The starting design was an antibody Fv modelled against the S4 RNA-binding domain of tyrosine–tRNA ligase from Porphyromonas gingivalis. All structures were computed, and every effect on binding reflects a model's assessment of the interface rather than a measurement.

Target sequence: ISLVDLLADATDIFPSKGELRKTVKAGGVSLNKEKVADAEQTVGEDDLLSDRYLLAQKGKKSYYLIIVE

Starting Fv: VH: QVQLQESGAELVRPGASVKLSCKASGYTFKTYEDNWVKQRPGQGLEWIGNIGHNNGKTNYNQKFKDKATLTVDKSSNTAYIQLSSPTSEDSAVYYCTRADNIFEYWGQGTTLTVSA VL: DIQLTQSPALMSASPGEKVTMTCSASSSVKLFYWYQQKPRSSPKPWIYLGDQLASGVPARFSGSGSGTSYSLTISSMEAEDAATYYCQQLHSPPDTFGGGTKLELK

Modelled complex:
């Protein structure tokens, strides 16, 4: 799945794909505590923590723990 | 706020299977999981495993894979742990927890005593 | 399994003293929590993700660290802070806890 689809479509962490892309460009999105440079990057099974979690960060203090089913 | 109510203390004989429950009430997010944690007197905390509420998918600590079976009943919002063939090593307090985003909610614990 | 080693196992502090305890992981972890537990009570989430205070936790508590080294600090000890503190990682299965640091009031 692409990061755009995950954070703006499959979840409601971002209200739109445009807002997500804008925030990534500004350096305000991290995945698993690593800054995201490309909103179109692919997120796969090797990104899962404990085989089930993804930790998204929006800005400096907004954390979202996604439990992948 | 989420509240987790665990079943009452249990006293069982060795080998008699036992099933502990954890009933949740209050608001929860769309995707959450229930975990079970063991604490023996004088020992620390051990993670047993978890179960996804929506799909029933389990992840077990290998140490407990042949001891514990986790299930959920969606209609009653209740999670269960069944302990097979209990021994004195299974005497402990068992906690259920619910993870909702980064936040965790803990039940009050159920004391299981396995008589000699 | 990722081993979490808490130090010290036992410590005491007088009211007003600064308290620092540590938790070391055998490999780098990105999902890390602290818990407070008092006798005859369930553990309470205390600090999420290494530095995010749980609701109701007094501001004198702070968490810091990343990777393999995490710390919990109390800027000024109060009697109610006497408890056992556990660290936990959720980065790699199985989830594991540290052995605990027991903090006593001196």
């Amino acid at each position: 799945i692409s990061l755009v689809d995950l954070l703006a479509d499959a979840t409601d962490i971002f209200p739109s794909k445009g807002e997500l892309r804008k925030t990534v460009k500004a350096g305000g999105v991290s995945l698993n505590k690593e800054k995201v440079a490309d909103a179109e990057q692919t997120v796969g099974e090797d990104d899962l923590l404990s085989d089930r979690y993804l930790l998204a960060q929006k800005g400096k203090k907004s954390y979202y723990l996604i439990i992948v089913e | 706020q989420v509240q987790l109510q665990e079943s009452g203390a249990e006293l069982v004989r060795p080998g008699a299977s036992v099933k502990l429950s954890c009933k949740a009430s209050g608001y929860t997010f769309k995707t959450y999981e229930d975990n079970w944690v063991k604490q023996r007197p004088g020992q620390g905390l051990e993670w047993i495993g978890n179960i996804g509420h929506n799909n029933g998918k389990t992840n077990y600590n290998q140490k407990f894979k042949d001891k514990a079976t986790l299930t959920v009943d969606k209609s009653s919002n209740t999670a269960y742990i069944q302990l097979s063939s209990p021994t004195s090593e299974d005497s402990a307090v068992y906690y259920c927890t619910r993870a909702d985003n980064i936040f965790e909610y803990w039940g009050q614990g159920t004391t299981l005593t396995v008589s000699a | 399994d990722i081993q979490l080693t808490q130090s010290p196992a036992l410590m005491s502090a007088s009211p007003g003293e600064k308290v620092t305890m540590t938790c070391s992981a055998s490999s780098s972890v990105k999902l890390f929590y602290w818990y407070q537990q008092k006798p005859r009570s369930s553990p309470k989430p205390w600090i999420y993700l290494g530095d995010q205070l749980a609701s109701g936790v007094p501001a004198r508590f702070s968490g810091s660290g990343s990777g393999t080294s995490y710390s919990l600090t109390i800027s000024s000890m109060e009697a109610e802070d006497a408890a056992t503190y556990y660290c936990q990682q959720l980065h790699s299965p199985p989830d594991t806890f540290g052995g605990g640091t027991k903090l006593e009031l001196k």

Residues are numbered sequentially along each chain. H: and L: mark the antibody's heavy and light chains, and unprefixed residues belong to the target.

The Fv sat across the target's strands and neighbouring loops. H:Glu33 and L:Asp95 formed salt bridges with Arg52, and H:Glu33 also hydrogen-bonded to Tyr53. L:Leu31 rested on a hydrophobic patch made of Leu49, Tyr53, Leu55 and Leu65, while CDR-H3 met Tyr63, Tyr64 and the Leu65 backbone. Around this centre, L:Lys30 paired with Glu34, the CDR-L3 backbone hydrogen-bonded to Ser50, and H:Asn54 reached the terminal Glu69. This design was the first baseline, the best design so far against which a step was judged.

## Step 1

For H:Thr31→Asn, H:Asn50→His and L:Leu31→Tyr, predicted binding deteriorated relative to the baseline. H:His50 added a hydrogen bond to Arg52, but H:Asn31 only grazed Ile67 and Glu69, where threonine had packed. L:Tyr31 kept Tyr53 and Leu65 while losing Leu49 and Leu55, and light-chain hydrogen bonds to Asn32 and Ser50 were lost. A flat ring may fit the patch less well than leucine, although the mutations were not separated. The starting design was kept.

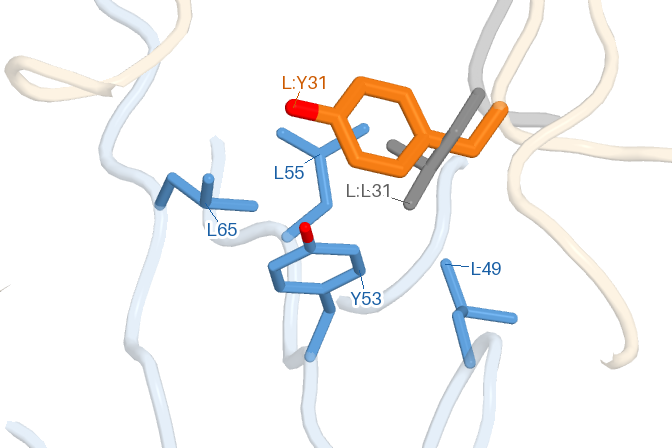
L:Leu31→Tyr is shown beside Leu49, Tyr53, Leu55 and Leu65, with the old side chain in gray, the new one in orange and target residues in blue. Here and below, any dashes link polar atoms that lie close in one sampled model; some don't hold up in repeat predictions, and the text doesn't count them.

## Step 2

Introducing H:Asn50→Phe and H:Ile102→Glu sharply lowered predicted binding. The original residues had lain against Arg52 and Tyr63, respectively, but the variant could not be placed reliably on the target. Crowding near Arg52 or a charge in place of a hydrophobic contact could have been responsible. Both mutations were dropped.

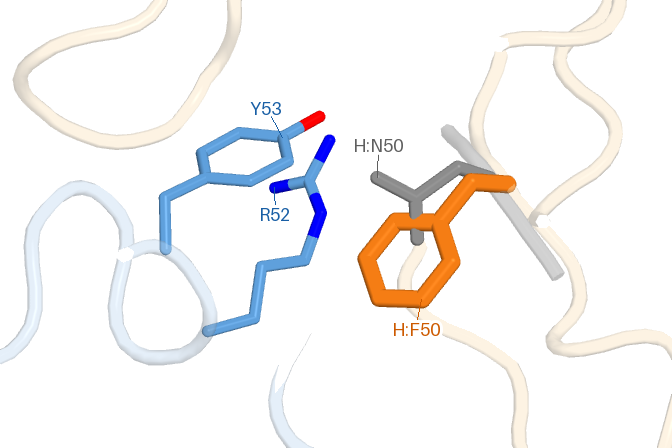
H:Asn50→Phe is shown near Arg52 and Tyr53.

## Step 3

Owing to H:Asn35→Lys and H:Gly52→Leu, the complex was predicted to strengthen. H:Leu52 packed against Glu69, where glycine had made no steady contact. H:Lys35 put a positive charge close to Arg52, which would ordinarily be unfavourable, though the nearby H:Glu33 and L:Asp95 may have offset it. CDR-L3 also shifted, trading several backbone hydrogen bonds to Ser50 for one from L:Asp95 and for packing on Leu49 and Asp51. The pair entered the baseline together.

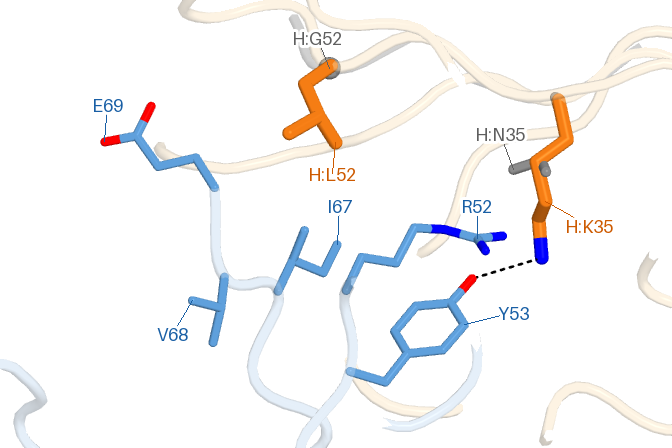
H:Asn35→Lys and H:Gly52→Leu are shown with Arg52, Tyr53, Ile67, Val68 and Glu69.

## Step 4

With H:Tyr32→Trp and H:Asn101→Ser, predicted binding stayed about level with the baseline. Tryptophan, like tyrosine, only brushed Ile67. H:Ser101 gave up asparagine's packing on Tyr64 and its hydrogen bond to the Tyr63 backbone, but kept the bond to the Leu65 backbone. A small polar side chain thus appeared sufficient here. Neither mutation was carried forward.

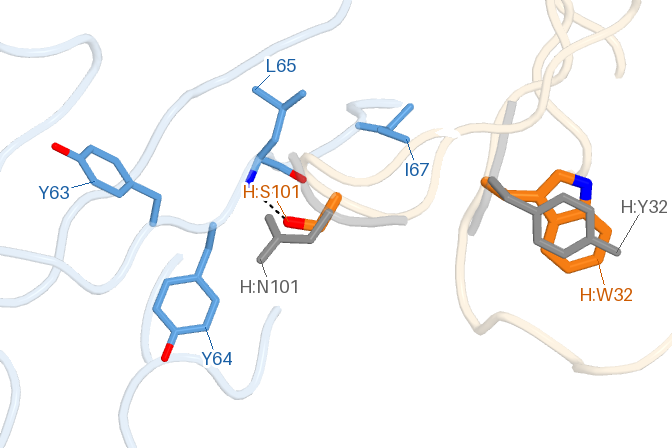
H:Asn101→Ser and H:Tyr32→Trp are shown with Tyr63, Tyr64, Leu65 and Ile67.

## Step 5

Introducing H:Thr31→Asn alone left predicted binding essentially intact. Packing against Ile67 gave way to a hydrogen bond with its backbone, apparently an even exchange. This pointed to the other mutations as the likelier cause of the decline in step 1, although the baseline had since changed. Threonine was retained.

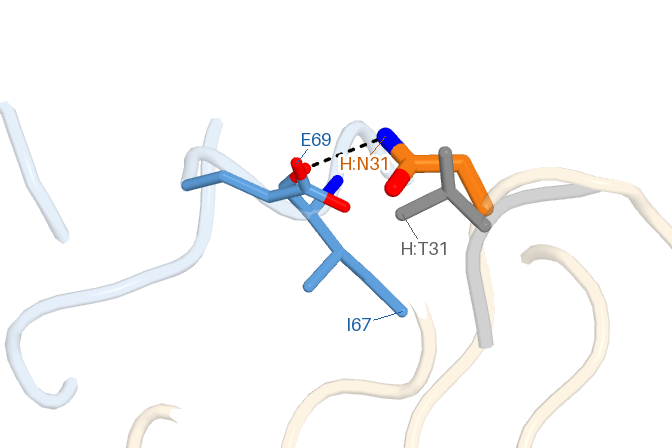
H:Thr31→Asn is shown beside Ile67 and Glu69.

## Step 6

Owing to H:Asn50→Leu, L:Lys30→Ser and L:Leu49→Gln, the modelled complex weakened greatly. H:Leu50 and L:Gln49 kept the contacts of the residues they replaced. L:Ser30, however, merely lay against Lys33, without lysine's salt bridge to Glu34 or its hydrogen bond to the Asn32 backbone. Serine's short, neutral side chain was the most visible liability, though H:Glu33 also lost its packing on Arg52 and the CDR-L3 contacts rearranged. The baseline stood.

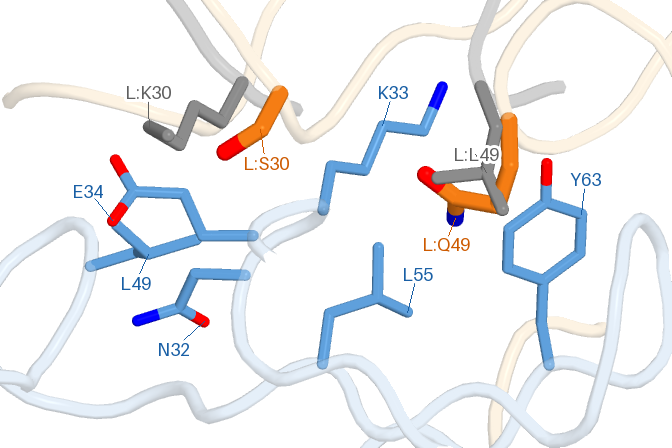
L:Lys30→Ser and L:Leu49→Gln are shown with Asn32, Lys33, Glu34, Leu49, Leu55 and Tyr63.

## Step 7

For H:Asn101→Phe and L:His91→Phe, predicted binding fell far below the baseline. L:Phe91 preserved the packing on Leu49 and the main-chain hydrogen bond with Ser50. H:Phe101 lost the hydrogen bonds to the Tyr63 and Leu65 backbones and made only glancing contact with Leu65, Ile66 and Ile67. Since serine had been tolerated, the likely problem was a bulky side chain unable to hydrogen-bond to the strand. The pair was discarded.

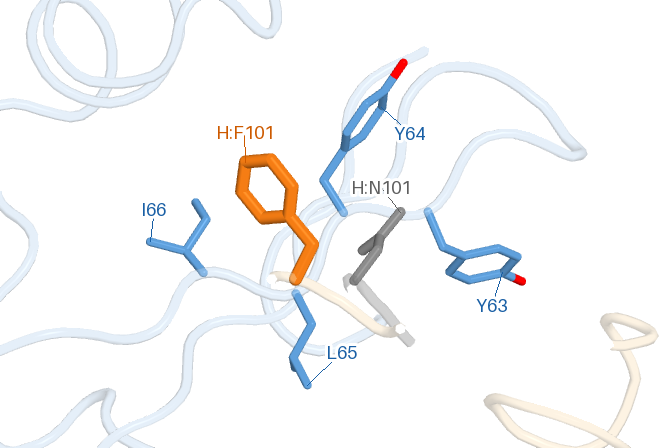
H:Asn101→Phe is shown near Tyr63, Tyr64, Leu65 and Ile66.

## Step 8

Introducing H:Glu33→Lys and L:Asp95→Glu lowered predicted binding severely. Both original residues had formed salt bridges with Arg52, and the variant gave no dependable bound structure. Reversing a charge beside Arg52, with H:Lys35 already close, plausibly created repulsion, while the longer L:Glu95 may also have fitted poorly. Neither was kept.

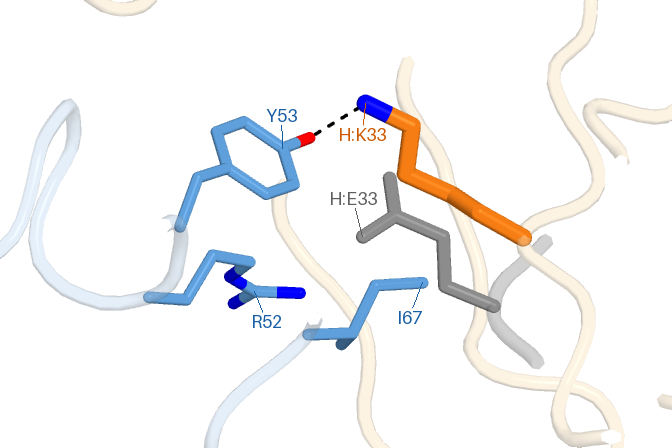
H:Glu33→Lys is shown with Arg52, Tyr53 and Ile67.

## Step 9

Owing to H:Glu33→Val, L:Lys30→Ile and L:Leu90→Ile, the complex was predicted to be much weaker. H:Val33 touched only Ile67, giving up Arg52 and Tyr53, and H:Asn50 also lost contact with Arg52. L:Ile30 packed on Asn32, Lys33 and Leu49 but could supply neither lysine's salt bridge nor its hydrogen bond. L:Ile90 stayed on Tyr53. Polar contacts vanished at separate sites, so the cost could not be assigned to either. The baseline was unchanged.

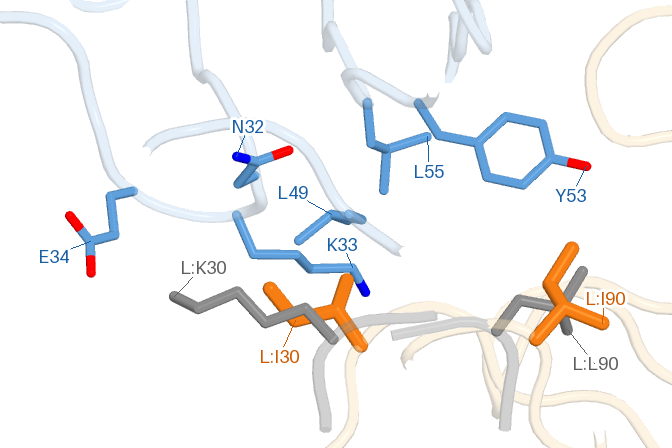
L:Lys30→Ile and L:Leu90→Ile are shown with Asn32, Lys33, Glu34, Leu49, Tyr53 and Leu55.

## Step 10

With L:Gln52→Leu, predicted binding remained close to the baseline. Both side chains lay against Tyr63, suggesting that this contact did not depend on the amide and gained little from added hydrophobicity. Glutamine was retained.

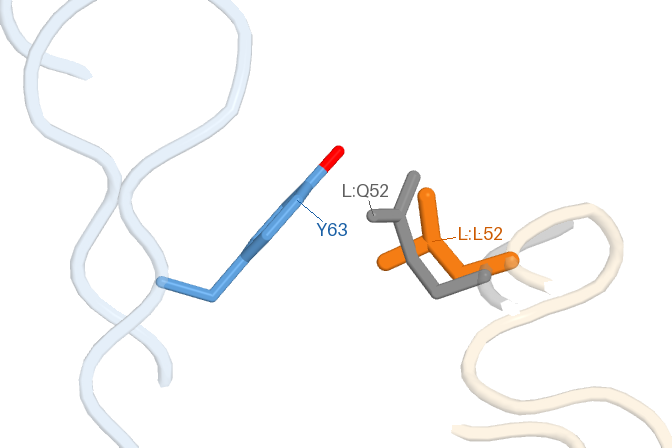
L:Gln52→Leu is shown beside Tyr63.

## Step 11

Introducing H:Ala99→Gln, L:Asp51→Phe and L:Ser92→Arg raised predicted binding. H:Gln99 reached Leu65 and Ile67, which alanine had not steadily contacted. L:Phe51 stayed clear of the target, and L:Arg92, like serine, only skimmed Ser50. Nearby, H:Ile102 took over packing on Tyr64 from H:Asn101, which also lost its bond to Tyr63, and L:Leu49 moved from Leu55 to Leu65. Better coverage of the hydrophobic strand by glutamine was a plausible but unisolated explanation. All three mutations joined the baseline.

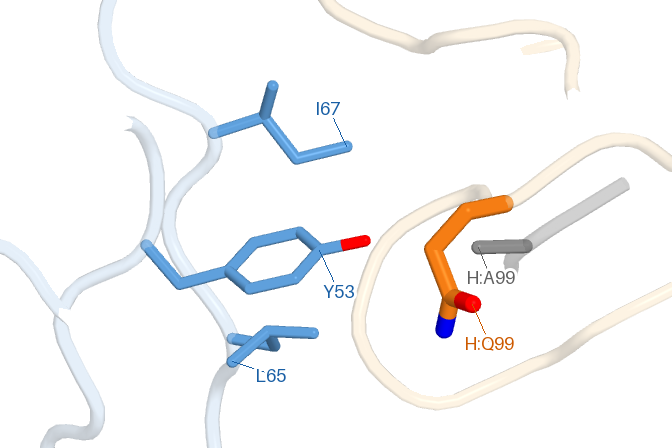
H:Ala99→Gln is shown with Tyr53, Leu65 and Ile67.

## Step 12

Owing to L:Lys30→Gln and L:His91→Lys, the modelled complex weakened markedly. L:Lys91 kept the main-chain hydrogen bond with Ser50. L:Gln30 lay against Lys33 and Leu49 but lost the Glu34 salt bridge and the hydrogen bonds to Asn32 and Lys33. Together with steps 6 and 9, this suggested that the loop favoured lysine's positive charge, and that length and polarity were not enough. The pair was not adopted.

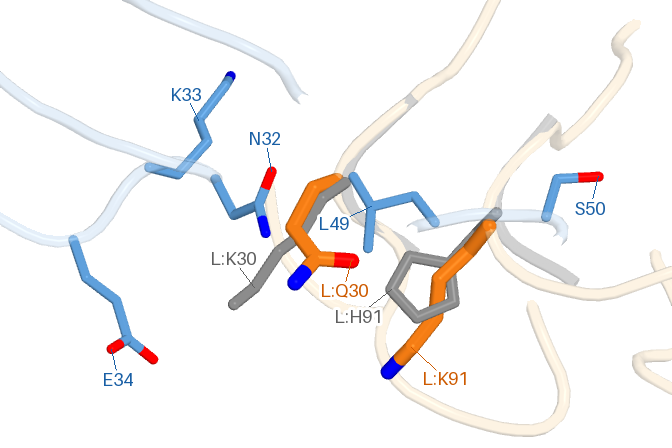
L:Lys30→Gln and L:His91→Lys are shown with Asn32, Lys33, Glu34, Leu49 and Ser50.

## Step 13

For H:Lys35→Arg and L:Leu31→Ile, predicted binding declined from the baseline. H:Arg35 gained a hydrogen bond to Tyr53 while keeping a positive charge near Arg52. L:Ile31 held Leu49, Tyr53 and Leu65 but missed Leu55, as tyrosine had in step 1. Leucine's shape may therefore have mattered, although the larger arginine could also have contributed. Both mutations were set aside.

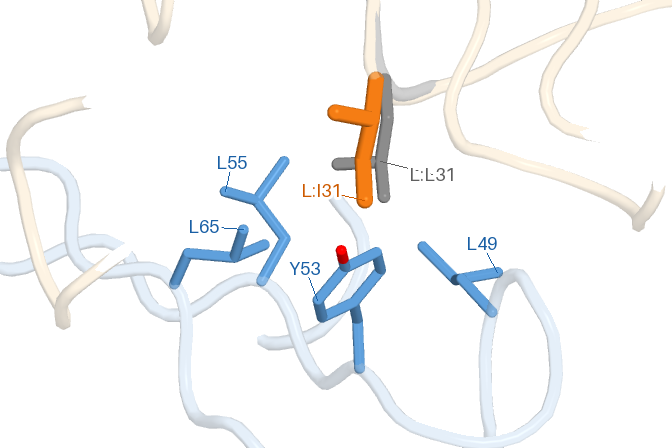
L:Leu31→Ile is shown against Leu49, Tyr53, Leu55 and Leu65.

## Step 14

Introducing H:Lys35→Asn and H:Ile102→Val lowered predicted binding. Restoring asparagine replaced the like-charge pairing with a hydrogen bond to Arg52, a seemingly favourable change. The shorter H:Val102, however, lost Tyr63 and scarcely reached Tyr64, and H:Gln99 no longer packed on Ile67. Reduced hydrophobic packing offered the simpler explanation, though a benefit from lysine could not be excluded. The baseline was kept.

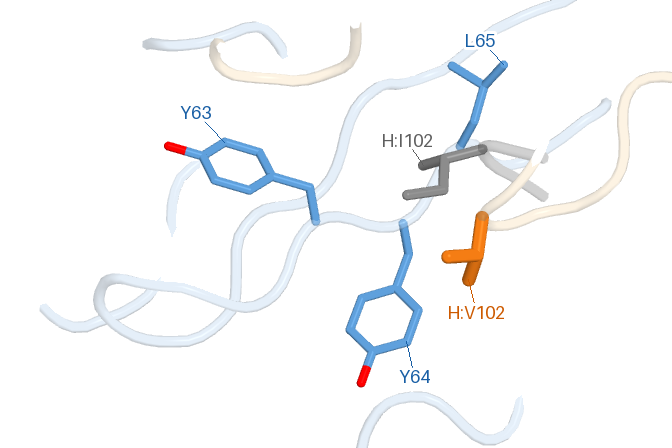
H:Ile102→Val is shown with Tyr63, Tyr64 and Leu65.

## Step 15

Owing to L:Pro93→Leu, the complex was predicted to strengthen. Leucine packed on Ser50 and Asp51 as proline had, so its own contacts did not explain the gain. Elsewhere, the L:Leu90 backbone regained its hydrogen bond to Ser50, H:Lys35 bonded to Tyr53 and H:Asn55 packed on Glu69, while H:Glu33 lost its packing on Arg52. Removing proline's constraint may have let CDR-L3 settle more favourably. This variant became the baseline.

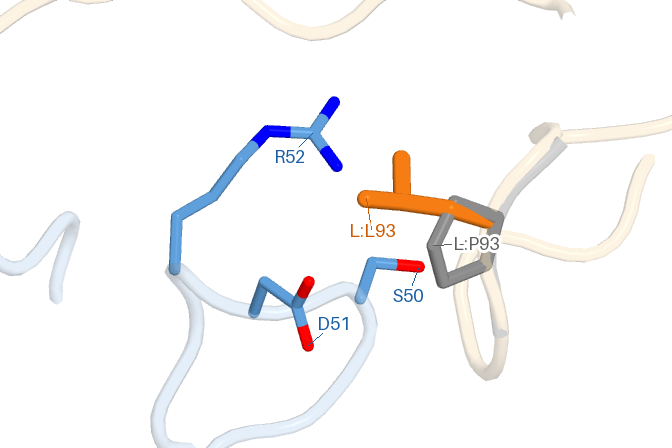
L:Pro93→Leu is shown near Ser50, Asp51 and Arg52.

## Step 16

With H:Asn54→Leu, predicted binding was little changed from the baseline. The side-chain hydrogen bond to Glu69 disappeared, as did the contact of H:Asn50 with Arg52, but the backbone bond and packing on Glu69 remained. The amide therefore seemed dispensable. The mutation was not carried forward.

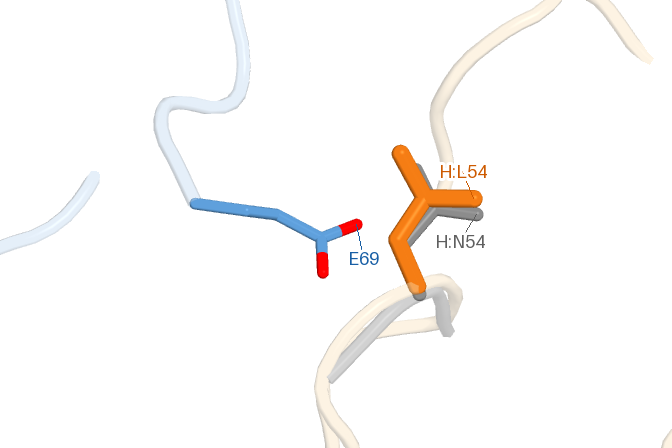
H:Asn54→Leu is shown beside Glu69.

## Step 17

Introducing H:Glu33→Thr and H:Asn55→Ser left predicted binding roughly intact. H:Thr33 packed on Ile67 but lost the Arg52 salt bridge and the Tyr53 contacts. H:Ser55 exchanged packing on Glu69 for a side-chain hydrogen bond, while H:Leu52 reached Arg52 and H:Gln99 reached Tyr53. These gains may have compensated. The H:Glu33 salt bridge was evidently not essential in this setting, which made L:Lys30→Ile the stronger suspect in step 9. The baseline stayed in place.

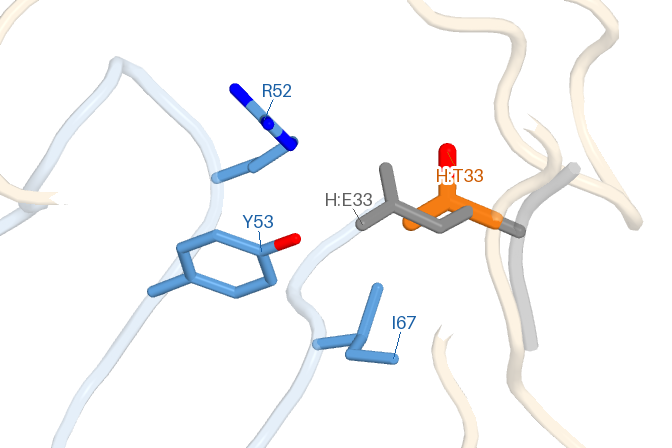
H:Glu33→Thr is shown with Arg52, Tyr53 and Ile67.

## Final design

The best design was that of step 15, carrying H:Asn35→Lys, H:Gly52→Leu, H:Ala99→Gln, L:Asp51→Phe, L:Ser92→Arg and L:Pro93→Leu. Its interface was modelled with confidence, and its predicted binding far exceeded that of the starting design.

Final Fv: VH: QVQLQESGAELVRPGASVKLSCKASGYTFKTYEDKWVKQRPGQGLEWIGNILHNNGKTNYNQKFKDKATLTVDKSSNTAYIQLSSPTSEDSAVYYCTRQDNIFEYWGQGTTLTVSA VL: DIQLTQSPALMSASPGEKVTMTCSASSSVKLFYWYQQKPRSSPKPWIYLGFQLASGVPARFSGSGSGTSYSLTISSMEAEDAATYYCQQLHRLPDTFGGGTKLELK

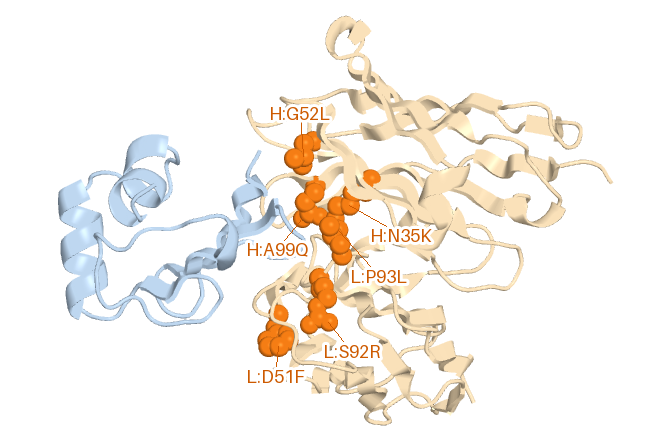
The final complex is shown with the target in pale blue, the Fv in pale orange and the side chains that differ from the start as orange spheres.

## What the target favoured

The predictions favoured close packing over the hydrophobic strand surface: leucine at L:31 against Leu49, Tyr53, Leu55 and Leu65, isoleucine at H:102 against Tyr63 and Tyr64, and a side chain long enough to reach Leu65 and Ile67 at H:99. They also favoured a small hydrogen-bonding residue at H:101 for the Leu65 backbone, lysine at L:30 for Glu34 and Asn32, and leucine over proline at L:93 by the Ser50 loop. The best design paired Arg52 with acids at H:33 and L:95, although threonine at H:33 was tolerated alongside serine at H:55. Leucine at H:52, gained together with lysine at H:35, added packing on Glu69. H:31, H:54 and L:52 each accepted a substitution with little predicted effect.

The predictions argued against neutral residues at L:30, a positive charge at H:33, a bulky ring at H:101, a shorter or charged residue at H:102, and reshaping L:Leu31. Every replacement of H:Asn50 also fell in a poorer design. Each of these cautions came from combined mutations, so they remain inferences about the individual positions.